User: The target is a SHOCT-like domain-containing protein from Ruminobacter.

Target sequence: MNELMTAPTTDEIIRNAQYHQAQRVVELLLSKGLITPVEYEKITDINRMTYHPFLEEILPKQVDISVD

Starting binder: SEETERRIDAIQEVLEEFAEEVEGLNLEQIDSRADTIEETIRSIQENSEGLSPRVRRIAILVLRLFLRYLDKLEEEEEEEEEEEEED

A model of the two together, with the target as the first chain:
């Protein structure tokens, strides 16, 4: 009963799961060459706006090759 | 055209991988997956700023094919149940 501090709500958990389901599609499109990495990022931004995942800001995508 | 055939082949490979991922889902899980896909389609249609029309069409096409596959999977499970009752 002490999950009130930082625990996500049920809605946040559901939206986070929906985001990852949607991202599976985008990852499949990228893996088969139907979209480019730039297009992958643009669609990912749409999914972030749609589902508001609570962990996406902490987990880097594509690793940080763009350090330069 | 040859470019069209390459795109069709890639889309078929994506559908095959999707089919493997949803294999064994029950009807409730199939419905949940379809609802998410429908919402994603609407979001892409409404929020496609910066996304080329070509890529938007490809993404929506594949998502609609996923929905069609899920509908067929659901129909096949219902038909199998009816055959068992006739026995």

Reply: Every structure and binding outcome here is computed, not measured.

User: In the first trial, do you estimate that E13K+S48T strengthens, weakens or preserves binding?

Reply: Weakens, by this estimate, and the binder has no reliable placement. Its E13 forms a salt bridge with target K32, so lysine there probably turns attraction into repulsion. S48 only grazes target I46, though its swap may contribute too. The starting design remains the baseline.

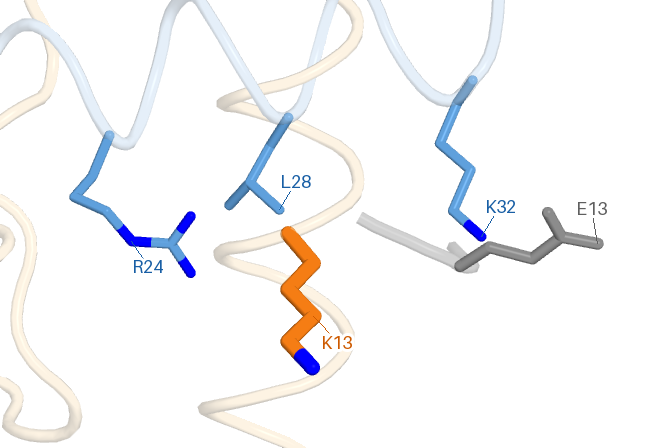
E13K overlaid on the earlier pose near target R24, L28 and K32, with the old side chain gray, the new one orange and target residues blue. Only one of the repeated predictions is pictured each time, with dashes for its possible hydrogen bonds; the text counts only contacts that most of the models share.

User: Is V14L+S43T harmful or helpful?

Reply: Harmful, the prediction suggests, and the pose becomes uncertain. Binder V14 rests against target L28 and K32, while S43 hydrogen-bonds to target T50. Both swaps keep the chemistry but add bulk, so either site may be short of room.

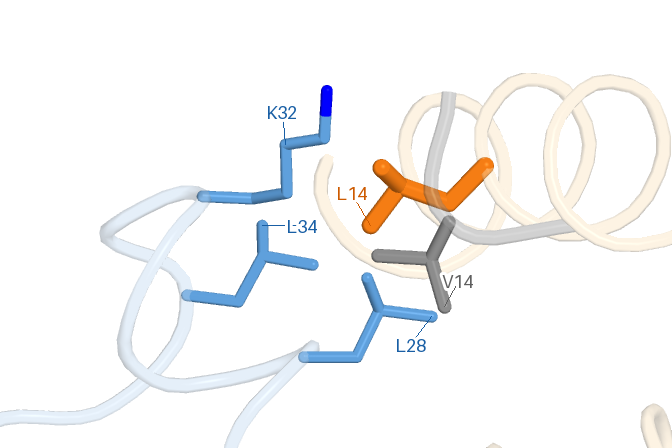
V14L beside target L28, K32 and L34.

User: How would you classify binding after I11K+N47F+R54Q?

Reply: Decreased, as modelled, with no dependable pose. Binder I11 lies against target L34, a nonpolar contact that lysine probably suits poorly. Phenylalanine also enlarges binder N47 beside target I46, and glutamine removes the charge of R54 near target E39.

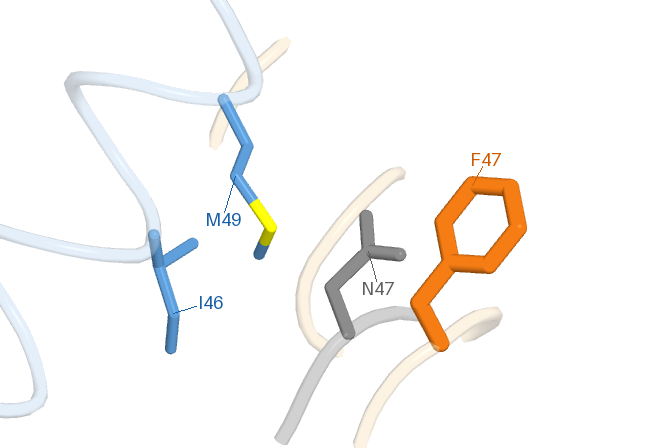
N47F overlaid on the earlier pose near target I46 and M49.

User: What is your estimate for E28R+E39M?

Reply: Predicted binding strengthens, and this becomes the baseline. Binder position 39 gives up a salt bridge with target R15, but methionine keeps the contact with target T50 and adds Y51. Covering that aromatic ring may be worth more than the charge pair. Binder position 28 has no lasting target contact either way, although an indirect effect is possible.

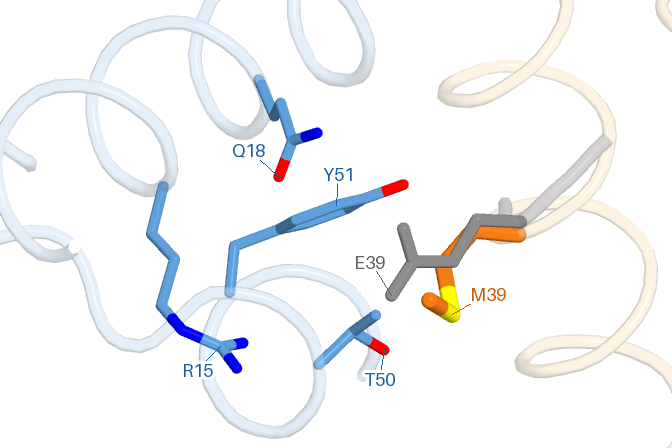
E39M among target R15, Q18, T50 and Y51.

User: Does I11E+M39Q+L63Y hurt or help?

Reply: It is predicted to hurt badly, leaving the placement unresolved. Binder I11 meets target L34, M39 meets T50 and Y51, and L63 meets V25. Each swap brings a polar or charged group to a nonpolar contact, a plausible cost that cannot be divided among them.

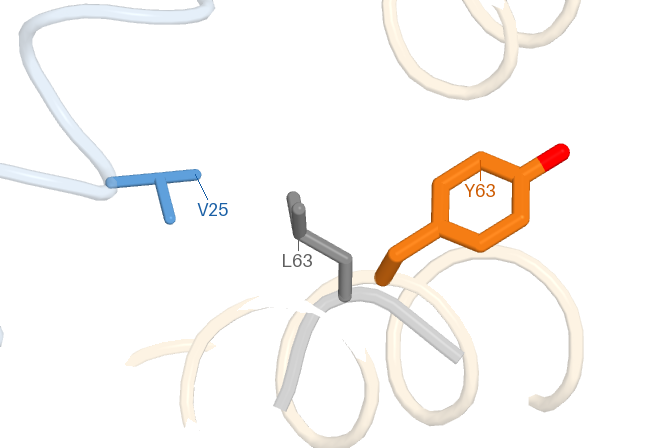
L63Y next to target V25.

User: Is binding increased, decreased or unchanged with R6L+E13K+L51S?

Reply: Greatly decreased, by prediction, without a trustworthy pose. Binder R6 has no stable contact to lose. E13K again puts a positive charge by target K32, and serine is probably too small and polar to replace binder L51 against target I43.

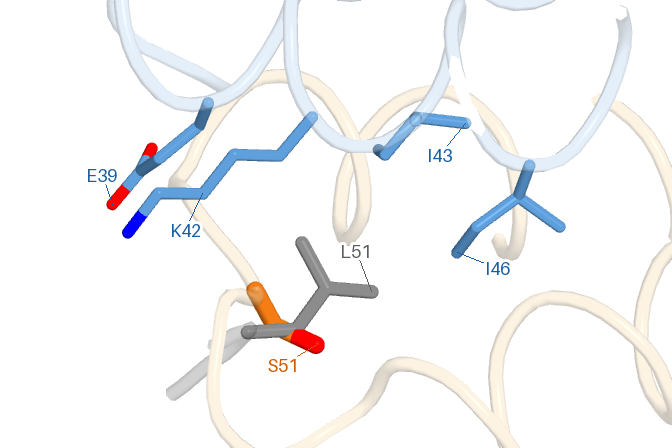
L51S overlaid on the earlier pose near target E39, K42, I43 and I46.

User: Would E13L+M39V strengthen, weaken or preserve binding?

Reply: Weaken it, by this estimate. Binder L13 still touches target K32 but cannot form the salt bridge, and the shorter V39 keeps target Y51 while losing T50. Binder A10 gains contact with K32, apparently too little to compensate.

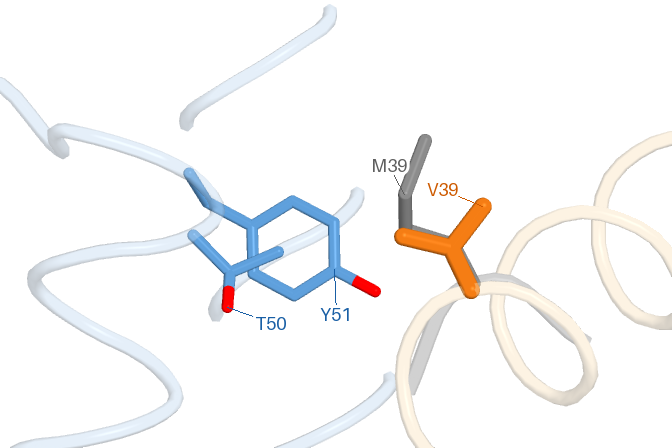
M39V beside target T50 and Y51.

User: Is R7V+L63F harmful or helpful?

Reply: Neither, apparently: predicted binding is about the same, so the baseline stays. Binder V7 settles against target L34, which arginine only brushed, and F63 meets target V25 as leucine did. An aromatic ring seems to fit there, at least in this pairing.

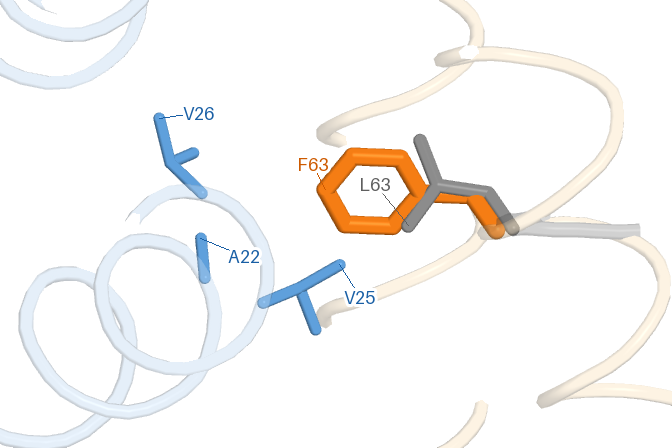
L63F near target A22, V25 and V26.

User: How do you classify the effect of R6K+R33Y+T40D?

Reply: A large predicted decrease, with no clear binding pose. Binder T40 hydrogen-bonds to target Y51, and aspartate may bury a charge there. Tyrosine could also crowd target Q21, which binder R33 touches. R6K is a mild change at a position without steady contact.

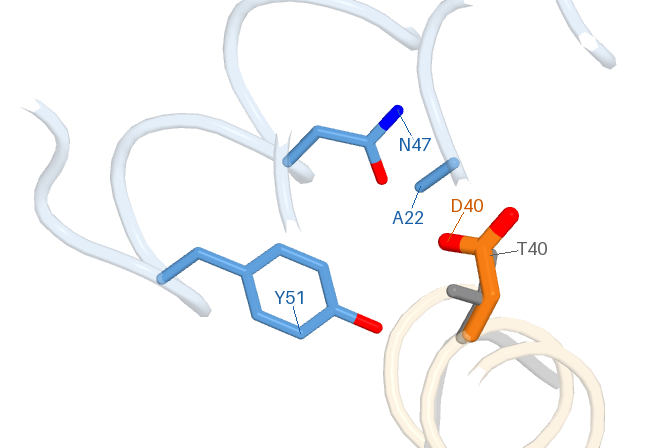
T40D among target A22, N47 and Y51.

User: What do you expect from R33L+V55A+F66L?

Reply: Stronger binding, by this estimate, making it the new baseline. The smaller side chains keep their partners: binder L33 with target Q21, A55 with target E39, and L66 with target V25. Elsewhere, binder A10 gains contact with target K32, and S52 hydrogen-bonds to target E39. Less bulk may let the helices seat better, but no single swap can take the credit.

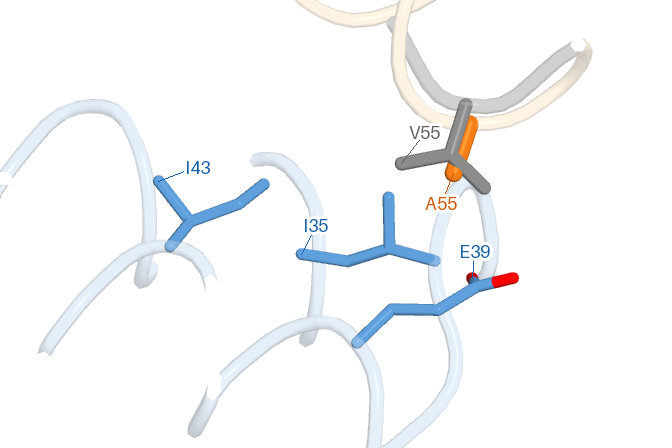
V55A near target I35, E39 and I43.

User: Is E13W+S43E+I44A helpful or harmful?

Reply: Very harmful in the prediction, and the pose is in doubt. Tryptophan puts a bulky ring where binder E13 meets target K32. Glutamate replaces the small hydroxyl side chain that binder S43 offers target T50. Binder I44 only skims the target, so alanine might matter more to the binder's own core.

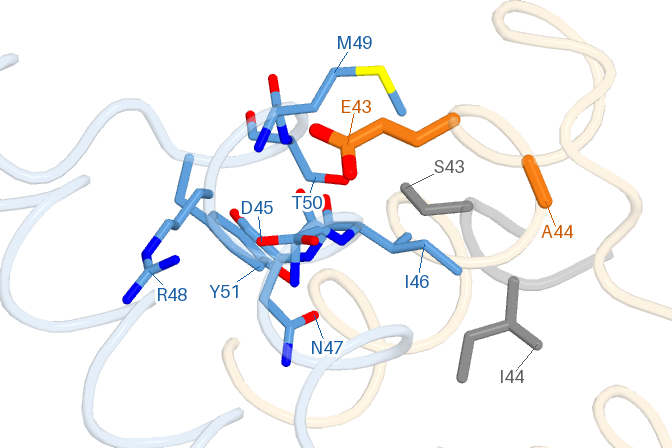
S43E and I44A overlaid on the earlier pose near target I46, N47, M49, T50 and Y51.

User: Does E17Y+L51D leave binding increased, decreased or unchanged?

Reply: Sharply decreased, as computed, with no convincing placement. Binder E17 forms salt bridges with target R24 and K32, which tyrosine cannot make. Aspartate at binder position 51 replaces leucine's contact with target I43 and E39, probably setting like charges together.

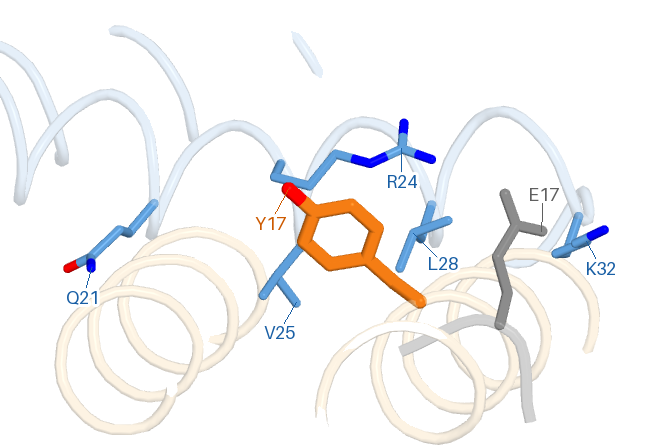
E17Y overlaid on the earlier pose near target R24, L28 and K32.

User: What is your best estimate for A10D+I58L+L63I?

Reply: Predicted binding weakens greatly, and the pose cannot be trusted. Binder A10 sits against target K32 and L34, where aspartate may fit poorly despite the nearby positive charge. The other swaps shift side-chain branching against target L34 and V25, which could also spoil the fit.

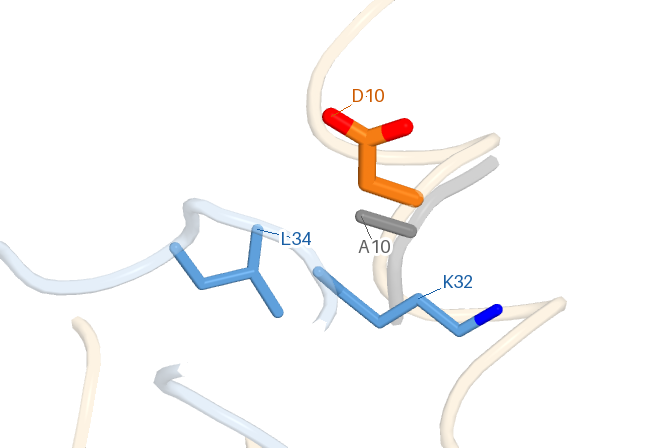
A10D beside target K32 and L34.

User: Does E21P+M39Y+V62T hurt or help?

Reply: Neither, by prediction, and the baseline stands. Binder P21 touches target R24 without the salt bridge, Y39 keeps target T50 and Y51, and T62 keeps target L29. Binder V14 gains target L29, T40 gains target A22, and F18 gains a backbone hydrogen bond with target R24. Losses seem to offset this: binder A10 leaves target K32, T36 loses its hydrogen bond to target Q21, and T40 its backbone bond with Y51.

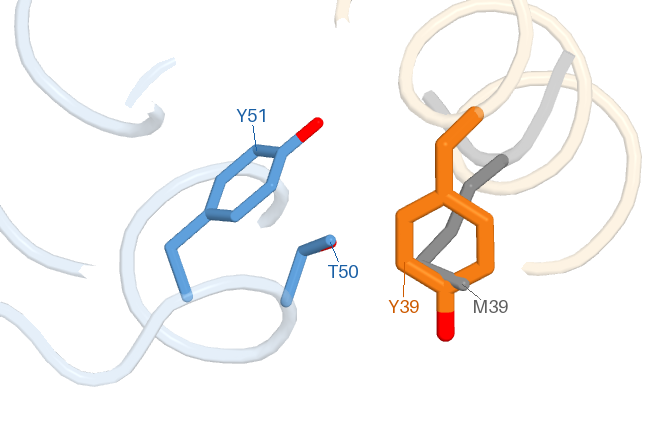
M39Y beside target T50 and Y51.

User: How would you classify T36Q+N47D+A59W?

Reply: Modelled binding is much decreased, with no settled pose. Binder T36 nestles against target Q18 and A22 and hydrogen-bonds with Q21 and Y51, an arrangement a longer side chain may disrupt. N47D adds charge beside target I46 and M49, and A59W adds considerable bulk near target L29 and I43.

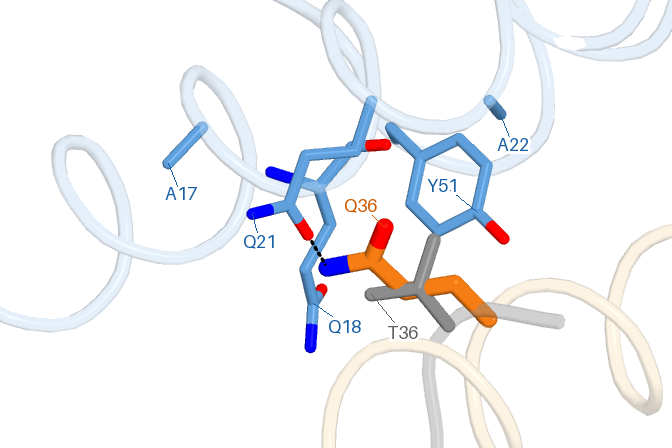
T36Q among target Q18, Q21, A22 and Y51.

User: Does L15K+E21D+S52D strengthen, weaken or preserve binding?

Reply: Strengthens, by this estimate, and it becomes the baseline. Binder D21 keeps the salt bridge with target R24, and position 15 still has no regular target contact. D52 trades a hydrogen bond with target E39 for a like charge beside it, which looks unfavorable. These contacts do not explain the gain.

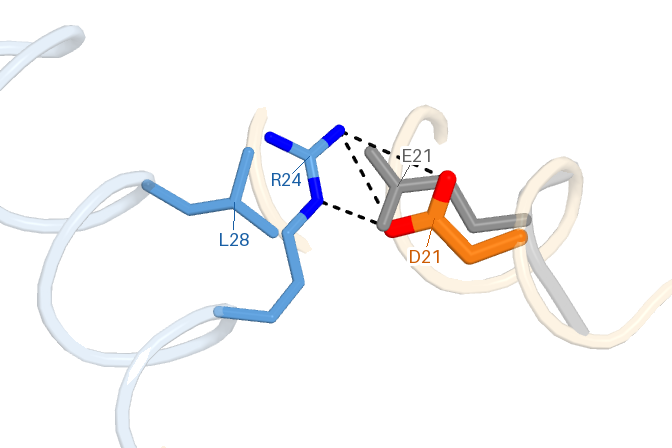
E21D near target R24 and L28.

User: Is R7Y+E13Y+T36E harmful or helpful?

Reply: Severely harmful, as predicted, leaving no credible pose. Binder R7 only grazes target L34, but E13Y removes the salt bridge with target K32. T36E puts a longer, charged side chain among target Q18, Q21 and Y51, probably straining the hydrogen bonds there.

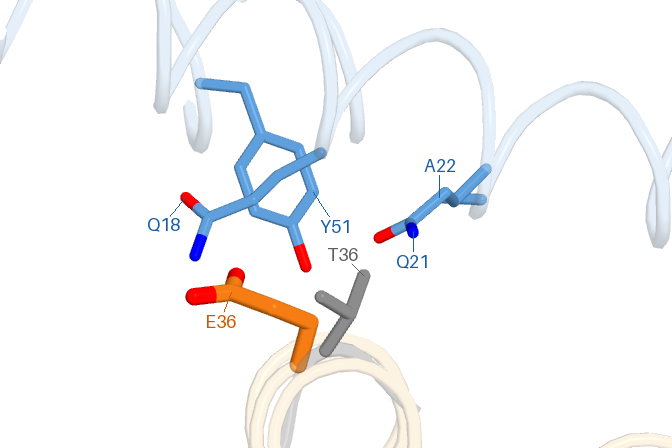
T36E overlaid on the earlier pose near target Q18, Q21, A22 and Y51.

User: Is binding increased, decreased or unchanged with S48D+L51Q?

Reply: Greatly decreased, by prediction, with the placement uncertain. Binder S48 is only marginally in contact with target I46, whereas L51 rests on target I43 and E39. Glutamine, like serine and aspartate before it, is probably too polar for that spot, though none was tried alone.

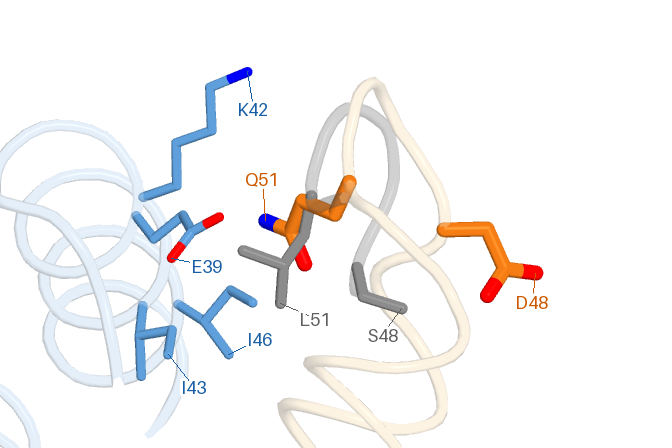
L51Q and S48D overlaid on the earlier pose near target E39, K42, I43 and I46.

User: Which design is best overall, and what does this target want?

Reply: The best carries E28R+E39M, R33L+V55A+F66L and L15K+E21D+S52D. It is predicted to bind far better than the start, with a confidently modelled interface.

Final binder: SEETERRIDAIQEVKEEFAEDVEGLNLRQIDSLADTIEMTIRSIQENSEGLDPRARRIAILVLRLLLRYLDKLEEEEEEEEEEEEED

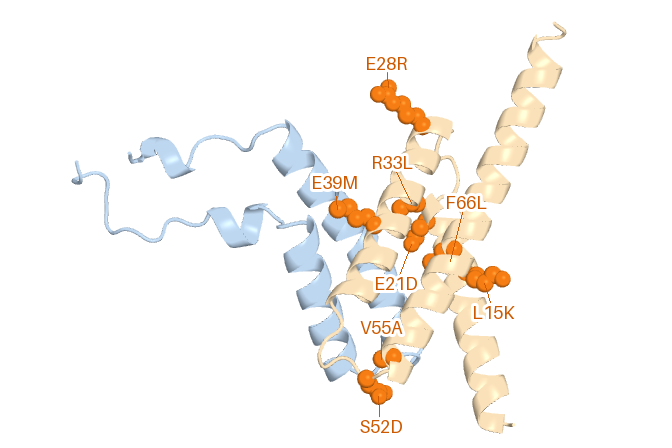
The final complex, with the target pale blue, the binder pale orange and side chains that differ from the start as orange spheres.

The predictions favor acidic residues at binder positions 13, 17 and 21, facing target K32 and R24, alongside nonpolar A10, I11 and V14 against target L28, K32 and L34. On the binder's second helix, they favor small hydroxyl side chains at 36, 40 and 43 for hydrogen bonds with target Q21, Y51 and T50. Binder position 39 seems to need enough nonpolar reach to cover T50 and Y51, as methionine does.

They also favor leucine at binder position 51 against target I43, and modest nonpolar side chains at 55, 58, 62, 63 and 66, facing target E39, L34, L29 and V25. They disfavor replacing binder E13, making I11 or L51 polar, and adding bulk or charge at 36, 40 or 43. Because the swaps come in groups, each preference is an inference.